Minibinder substitutions against a HEPN domain-containing protein

The target is a HEPN domain-containing protein from Sulfolobaceae.

Target sequence: MREKVVWERDIRKYGELRVEESIDEALIAIELLRQGKFRNSAVRAFLAFKAFVSGIISINHLSFSSNLEEKERKFFYKIGFTAPSNRLLYYASILEKDLPGITDLAKQAMSLHVFSYVGYDRAGEYSPITSKEDAKKWILDFIIALANFIIKVNERGKEILKEIEEVKKEK

Starting binder sequence: MEEEIKELAKELNPEAREQFLEAVEAIKSADSEEDGYIIFFLVRVGMESDMDEETKEKYFKVVFAIIKELD

The two are predicted to dock like this:
């Protein structure tokens, strides 16, 4: 079943599928936001960011991996191209020169991940989110920023911005 | 997760189902060095097998959920 030949040839195709997934997850995050399901929206927004990073580092794997030390390059081609959560900040830092602002967005994604676990009910002492209006604004701003990165590699990312404009028109 | 895998498998043609279930079992037994090969095989099954668009969408949702579980 395992085929050694596959991963270098197919890694770019994998990356394209993950960028498409990032768009789909972002659109789901927006719909959850419209329903007032902010913790669930934060989960999907985090997954959208993770999928985008995995997608872009896979599409550009030759250029991206050239910035890695040998041990990290081996890890990258084994599983790192899936953008494990413990590599997101590191990989974003490498992408920063080509995608200014992505490191800050990675930090926000990690905070959304925390919010999805903790929420504002349990974490009134430790959560960075104290109200529904704060959560909604934060998640919308995050998705807008993510969409602007996605559009650079896939024009379907414009669908995210159009959906956000529709949400803003709805009072 | 295991229920989602079982339900998807019922919708696949016999060849794709066998390939999919073999890959899923391989992930359960593989160490981190082998997971990339299995992920690429799962992608290839989804792209090359005879699936209608609805089934293909369900297939990749399951594959990406498996990737999330590896995190």
């Amino acid at each position: 079943m395992r085929e050694k030949v596959v991963w270098e040839r197919d890694i770019r195709k994998y990356g394209e599928l993950r960028v498409e997934e990032s768009i789909d997850e972002a659109l789901i995050a927006i719909e959850l936001l419209r329903q007032g399901k902010f913790r669930n929206s934060a989960v999907r927004a985090f997954l959208a960011f993770k999928a985008f990073v995995s997608g872009i580092i896979s599409i550009n794997h030759l250029s991206f991996s050239s910035n890695l030390e040998e041990k990290e390059r081996k890890f990258f081609y084994k599983i790192g191209f899936t953008a494990p959560s413990n590599r997101l900040l590191y990989y974003a830092s490498i992408l920063e020169k080509d995608l200014p602002g992505i490191t800050d967005l990675a930090k926000q994604a990690m905070s959304l991940h925390v919010f999805s676990y903790v929420g504002y009910d349990r974490a009134g002492e430790y959560s960075p989110i104290t109200s529904k209006e704060d959560a909604k604004k934060w998640i919308l701003d995050f998705i807008i920023a993510l969409a602007n990165f996605i559009i650079k590699v896939n024009e379907r990312g414009k669908e995210i911005l159009k959906e956000i404009e529709e949400v803003k028109k709805e009072k | 997760m295991e229920e989602e895998i079982k339900e998807l498998a019922k919708e696949l043609n016999p060849e794709a189902r066998e390939q999919f279930l073999e890959a899923v079992e391989a992930i359960k037994s593989a160490d981190s060095e082998e997971d990339g090969y299995i992920i690429f095989f799962l992608v290839r099954v989804g792209m090359e097998s005879d699936m209608d668009e609805e089934t293909k969408e369900k297939y990749f949702k399951v594959v990406f959920a498996i990737i999330k579980e590896l995190d």

Every structure and binding outcome described here is a computational prediction, not a measurement.

Q: How does the starting binder respond to p.Gln19Lys + p.Phe64Asp + p.Asp71Phe?

A: It becomes a far poorer predicted binder, with no reliable pose. Binder Phe64 originally rests against target Leu17, Arg18 and Glu21, while binder Asp71 pairs with target Lys50 and hydrogen-bonds to target Ser85. Trading nonpolar for charged at one site, and the reverse at the other, probably disrupts both.

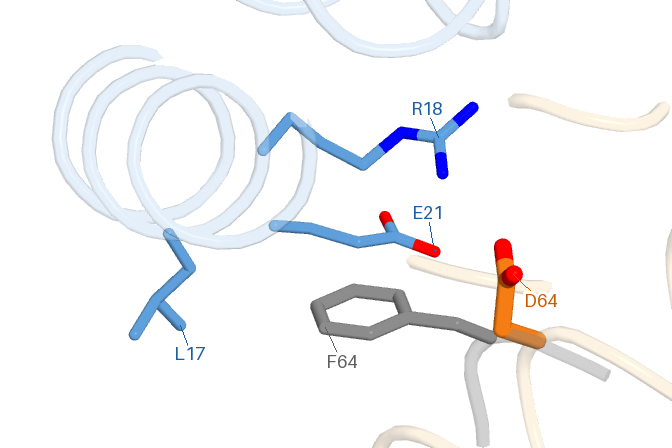
Binder p.Phe64Asp is overlaid on the starting pose, with the old side chain gray, the new one orange, and target Leu17, Arg18 and Glu21 blue. Here and below, any dashes link polar atoms that lie close in one sampled model; only those that persist from model to model count as bonds in the text.

Q: What does p.Ala26Arg + p.Phe40Ala + p.Phe64Asp do to the starting binder?

A: The predicted loss is large, and the mutant cannot be placed with confidence. Binder Phe40 normally nestles among target Trp7, Asp10, Ile11 and Phe81. Alanine is probably too small to fill that space, although the loss of binder Phe64 could also account for the result.

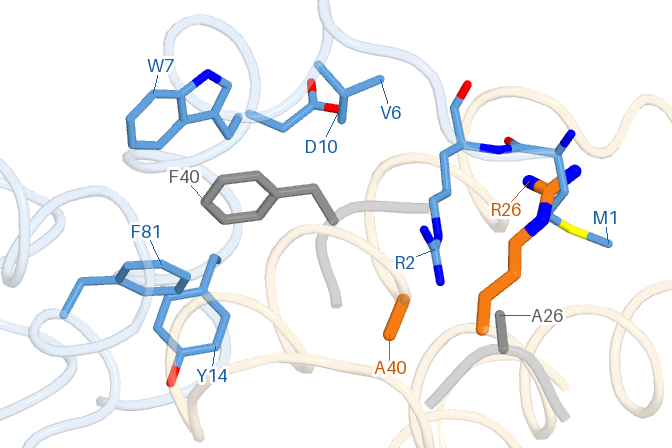
Binder p.Phe40Ala + p.Ala26Arg is overlaid on the starting pose, with target residues including Trp7, Asp10 and Phe81.

Q: How does p.Ser29Glu + p.Asp35Gln + p.Phe64Asp compare with the start?

A: This is a much poorer predicted binder, without a dependable pose, so the start remains the current lead. Binder Ser29 has no stable target contact, and binder Asp35 only grazes target Lys78 and Ile79. Suspicion therefore falls on replacing the well-packed ring of binder Phe64.

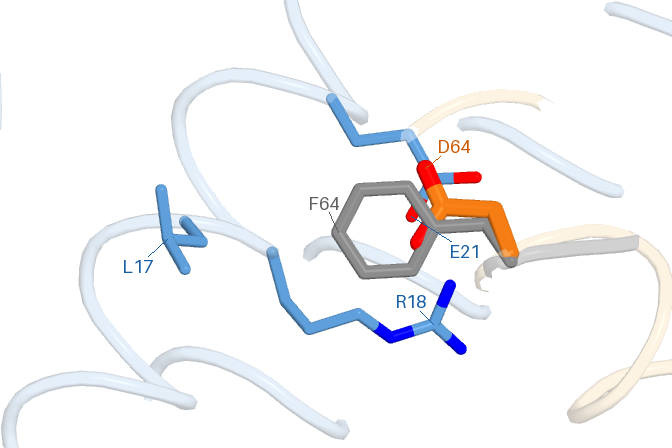
Binder p.Phe64Asp is set on the starting pose beside target Leu17, Arg18 and Glu21.

Q: What follows from p.Ser32Tyr + p.Glu57Lys + p.Lys68Asp?

A: A large predicted gain follows, and this mutant becomes the current lead. In binder helix 4, Lys68 merely brushes target Leu47, whereas Asp68 forms salt bridges with target Arg18 and Lys50, suggesting that an acid suits this positive patch. In helix 3, binder Tyr32 lies against target Lys78 and Ile79, where serine hardly reaches. Binder position 57 has no lasting contact either way.

Elsewhere, binder Phe64 picks up target Tyr14, while packing against target Met1, Lys4 and Val6 disappears. No single substitution can take the credit.

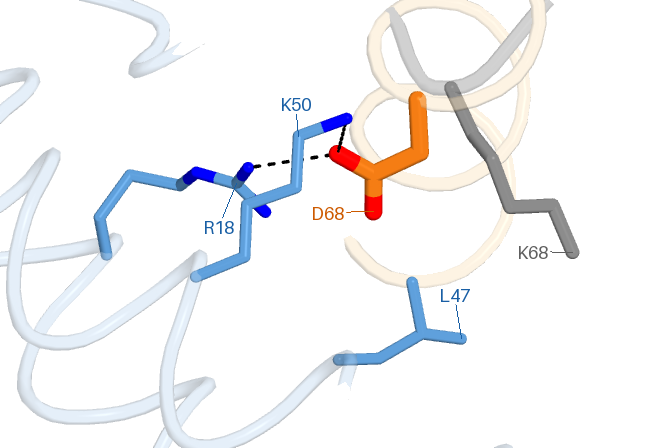
Binder p.Lys68Asp is shown with target Arg18, Leu47 and Lys50.

Q: How does the current lead take p.Val43Tyr + p.Phe64Asp?

A: It suffers a large predicted loss and has no trustworthy pose. The packing of binder Phe64 is again the likely casualty. Binder Val43 only skims target Tyr14 and Leu17, and a bulky tyrosine there might add crowding.

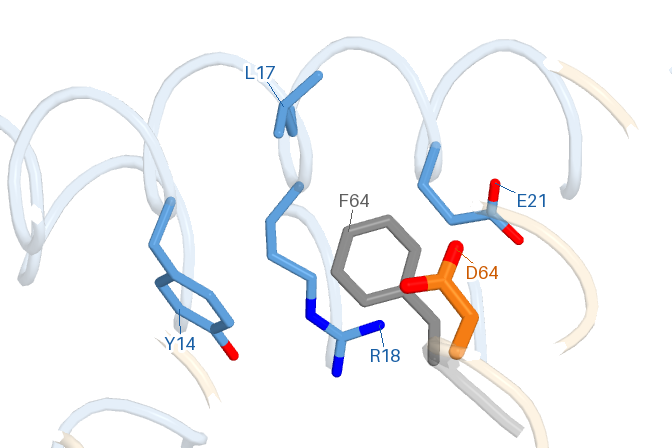
Binder p.Phe64Asp is overlaid on the current lead's pose near target Tyr14, Leu17, Arg18 and Glu21.

Q: What happens with p.Ile39Tyr + p.Arg44Leu + p.Phe64Arg?

A: The mutant is a far poorer predicted binder whose placement is uncertain. In the current lead, binder Ile39 fits against target Tyr14 and Phe81, and binder Arg44 forms a salt bridge with target Asp10. Tyrosine may be too large for the first role, leucine cannot fill the second, and binder Arg64 may repel target Arg18.

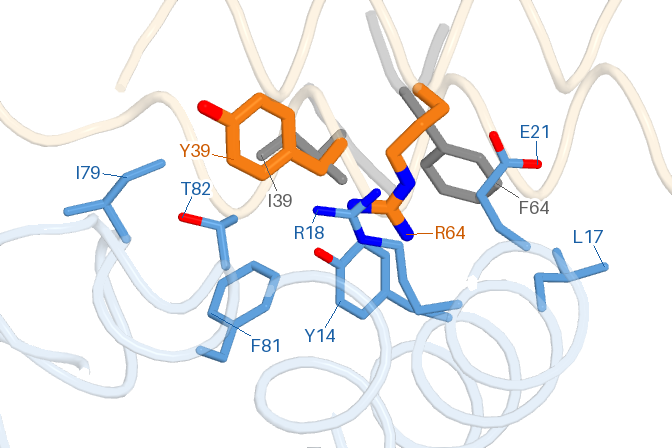
Binder p.Phe64Arg + p.Ile39Tyr is set on the current lead's pose, with target residues including Tyr14, Arg18 and Phe81.

Q: Where does p.Phe40Val + p.Asp71Leu rank?

A: It is a poorer predicted binder than the current lead. Binder Val40 retains target Trp7, Asp10 and Phe81 but falls short of Ile11 and Tyr14. Binder Leu71 meets target Ile79, giving up aspartate's polar links to target Lys50 and Ser85, and binder Asp68 also loses that lysine. A new salt bridge from binder Glu48 to target Arg9 apparently does not compensate.

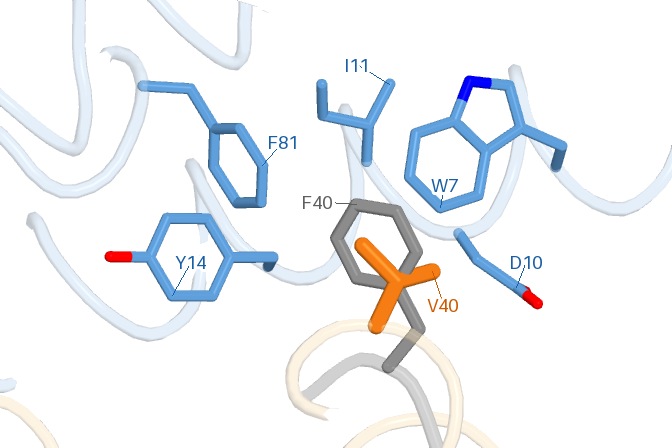
Binder p.Phe40Val is shown among target Trp7, Asp10, Ile11, Tyr14 and Phe81.

Q: What is the effect of p.Phe40Ala + p.Phe64Asp + p.Asp71Phe?

A: The result is a large predicted loss, with no convincing pose. Both binder rings that touch target Tyr14 are removed, along with an acid that pairs with target Lys50. Their separate costs cannot be told apart.

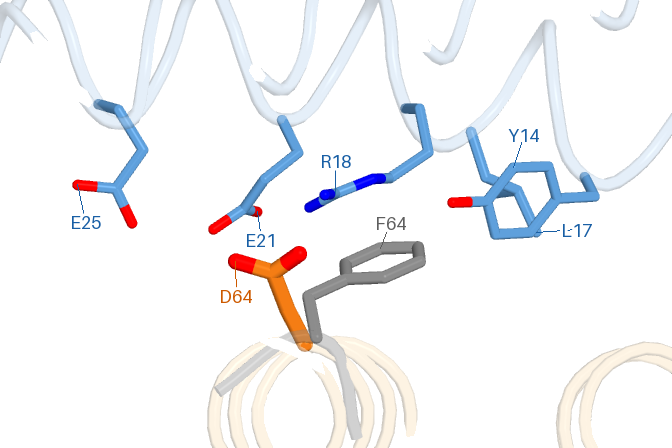
Binder p.Phe64Asp is overlaid on the current lead's pose near target Tyr14, Leu17, Arg18, Glu21 and Glu25.

Q: How does p.Phe64Asp + p.Asp68Arg fare?

A: Predicted binding is far poorer, and no reliable complex emerges. Besides removing the ring at binder position 64, this mutant puts a positive charge where binder Asp68 pairs with target Arg18 and Lys50, plausibly turning attraction into repulsion.

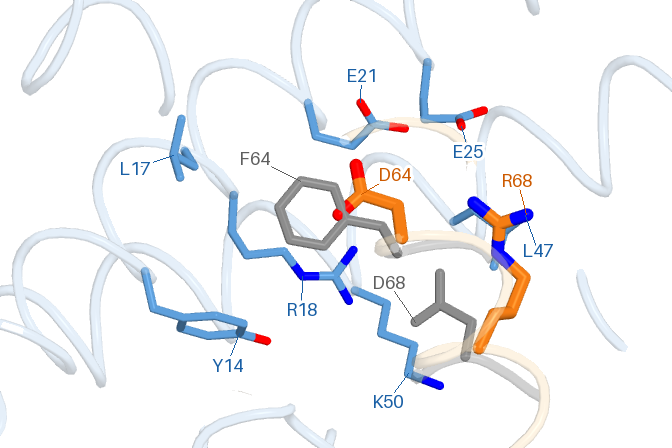
Binder p.Phe64Asp + p.Asp68Arg is set on the current lead's pose, with target residues including Leu17, Arg18 and Lys50.

Q: What comes of p.Tyr37Phe + p.Arg44Gln?

A: The pair brings a large predicted loss. Binder Tyr37 lightly touches target Trp7, and binder Arg44 pairs with target Asp10, but neither replacement holds a stable contact. Neutral glutamine cannot form that salt bridge, which seems the likelier cause, though the missing tyrosine hydroxyl may matter too.

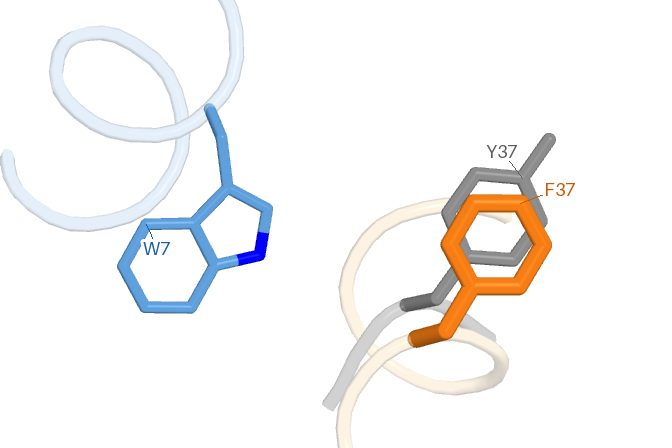
Binder p.Tyr37Phe is shown beside target Trp7.

Q: What does p.Asp35Gln + p.Met47Trp do?

A: It yields a far better predicted binder, which becomes the current lead. Binder Met47 contacts target Lys13 and Leu17, while Trp47 rests on the lysine alone, perhaps covering its hydrocarbon stem with a broad ring. Binder Gln35 removes a charge and only grazes target Ile79. The backbone hydrogen bond from binder Gly36 to target Lys78 disappears, so the contacts do not readily explain the gain.

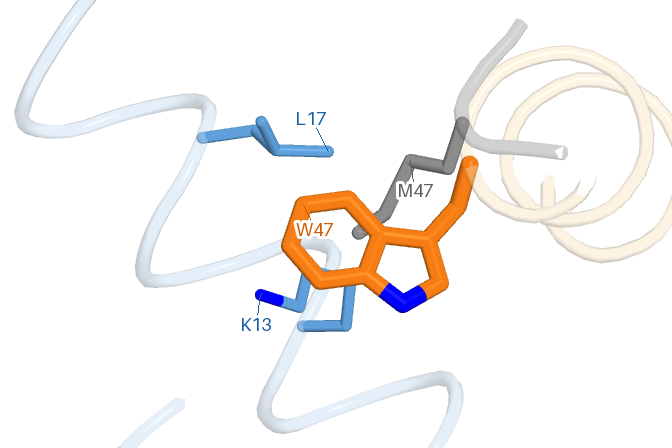
Binder p.Met47Trp is shown with target Lys13 and Leu17.

Q: How does this lead respond to p.Gln35Phe + p.Phe40Asn + p.Phe60Leu?

A: It shows a large predicted loss. Binder Asn40 hydrogen-bonds to the backbone of target Ile11 but gives up packing against that residue and target Tyr14. Binder Leu60 still meets target Leu17, and binder Phe35 makes only glancing contact. A small polar residue in the largely nonpolar site around binder position 40 is the most plausible problem.

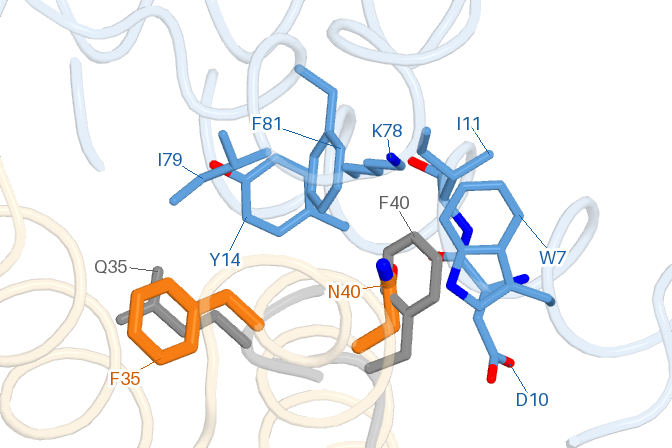
Binder p.Phe40Asn + p.Gln35Phe is shown with target residues including Trp7, Ile11, Tyr14 and Ile79.

Q: What happens with p.Gln35Glu + p.Trp47Met?

A: This is a much poorer predicted binder. Binder Met47 contacts target Leu17 in place of Lys13, binder Glu35 leans on target Ile79, and binder Tyr32 loses target Phe75. Restoring both an acid and methionine nearly recreates the previous lead, so it remains unclear which position matters more.

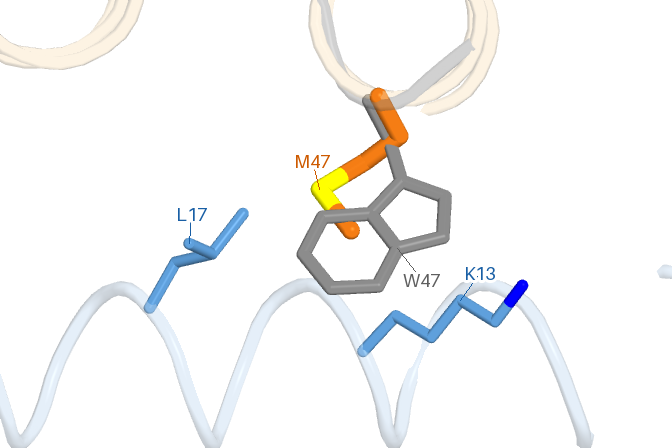
Binder p.Trp47Met is shown with target Lys13 and Leu17.

Q: How does p.Glu33Gln + p.Gln35Ala compare with the current lead?

A: It gives a predicted loss. Binder Glu33 lies against target Lys78, whereas Gln33 hardly reaches it, possibly because the charge attraction is gone. Binder Ala35, like the glutamine before it, only brushes target Ile79.

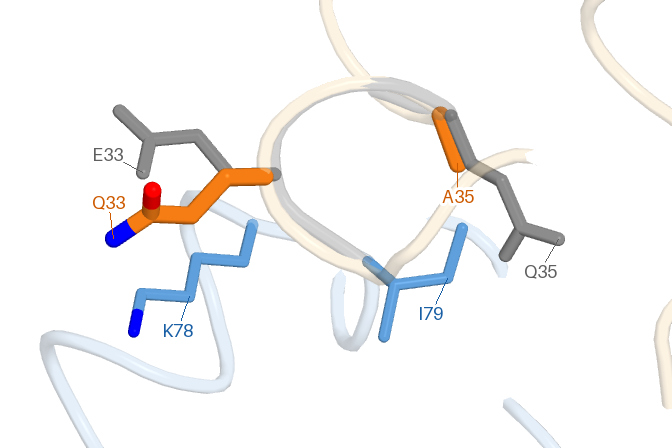
Binder p.Glu33Gln + p.Gln35Ala is shown beside target Lys78 and Ile79.

Q: What results from p.Phe64Asp + p.Asp71Phe?

A: The predicted loss is large, leaving no dependable pose. Binder Asp64 presumably cannot replace the ring against target Tyr14 and Leu17, and the side chain of binder Phe71 offers neither a charge for target Lys50 nor hydrogen bonds for target Ser85.

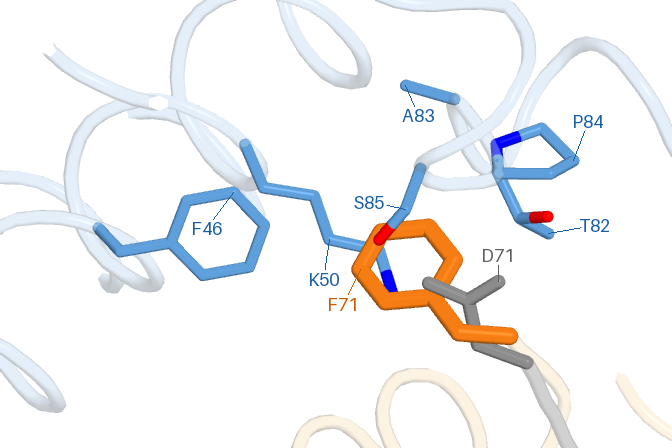
Binder p.Asp71Phe is overlaid on the current lead's pose, with target residues including Lys50, Pro84 and Ser85.

Q: Where does p.Gln35Phe + p.Gly36Phe rank?

A: It is a poorer predicted binder than the current lead. Light touches become closer packing, with binder Phe35 on target Ile79 and binder Phe36 on target Trp7 and Phe81. Binder Glu33 trades packing for a salt bridge with target Lys78. These contacts do not explain the loss, though a ring in place of glycine may strain the fit.

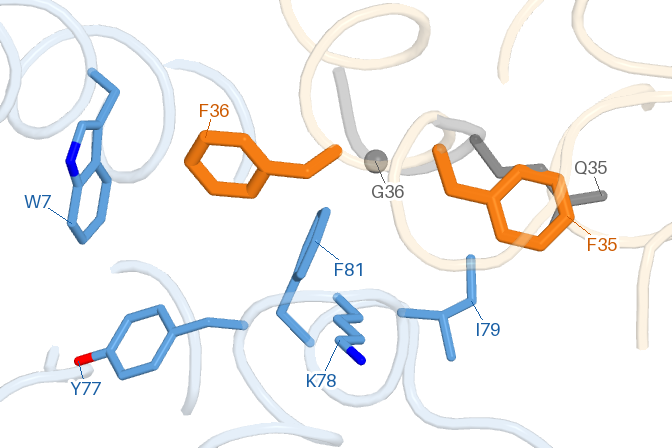
Binder p.Gly36Phe + p.Gln35Phe is shown with target residues including Trp7, Ile79 and Phe81.

The best design overall carries p.Ser32Tyr + p.Asp35Gln + p.Met47Trp + p.Glu57Lys + p.Lys68Asp. It is a far better predicted binder than the start, with a confidently modelled interface.

Final binder sequence: MEEEIKELAKELNPEAREQFLEAVEAIKSADYEEQGYIIFFLVRVGWESDMDEETKKKYFKVVFAIIDELD

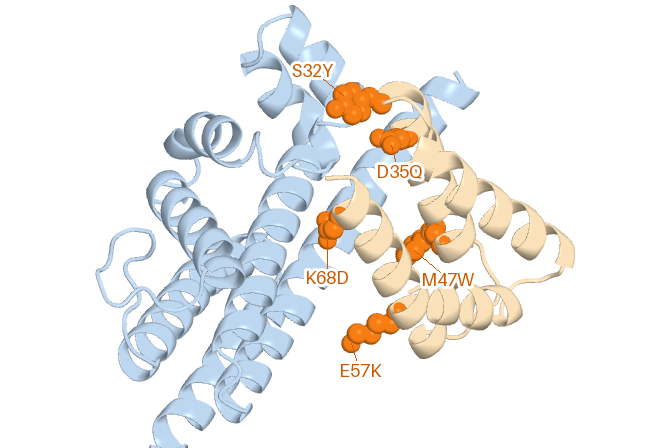
The whole final complex is shown with the target pale blue, the binder pale orange, and side chains that differ from the start as orange spheres.

The predictions favor a nonpolar center built from binder helices 3 and 4. Binder Phe40 covers target Trp7, Ile11, Tyr14 and Phe81, and binder Phe64 covers target Tyr14, Leu17, Arg18 and Glu21, supported by binder Ile39, Phe60 and Ile67. Around that center they favor matched charges: binder Arg44 for target Asp10, binder Asp68 for target Arg18 and Lys50, and binder Asp71 for target Lys50, with hydrogen bonds to target Ser85. At the edges, the preferred binder has aromatic Tyr32 and Trp47, acidic Glu33 and neutral Gln35.

Because every mutant combines substitutions, these preferences are inferences. On the binder, the predictions argue against small or polar residues at 40, charge at 64, a positive residue at 68, neutral residues at 44, nonpolar residues at 71, and paired bulky rings at 35 and 36.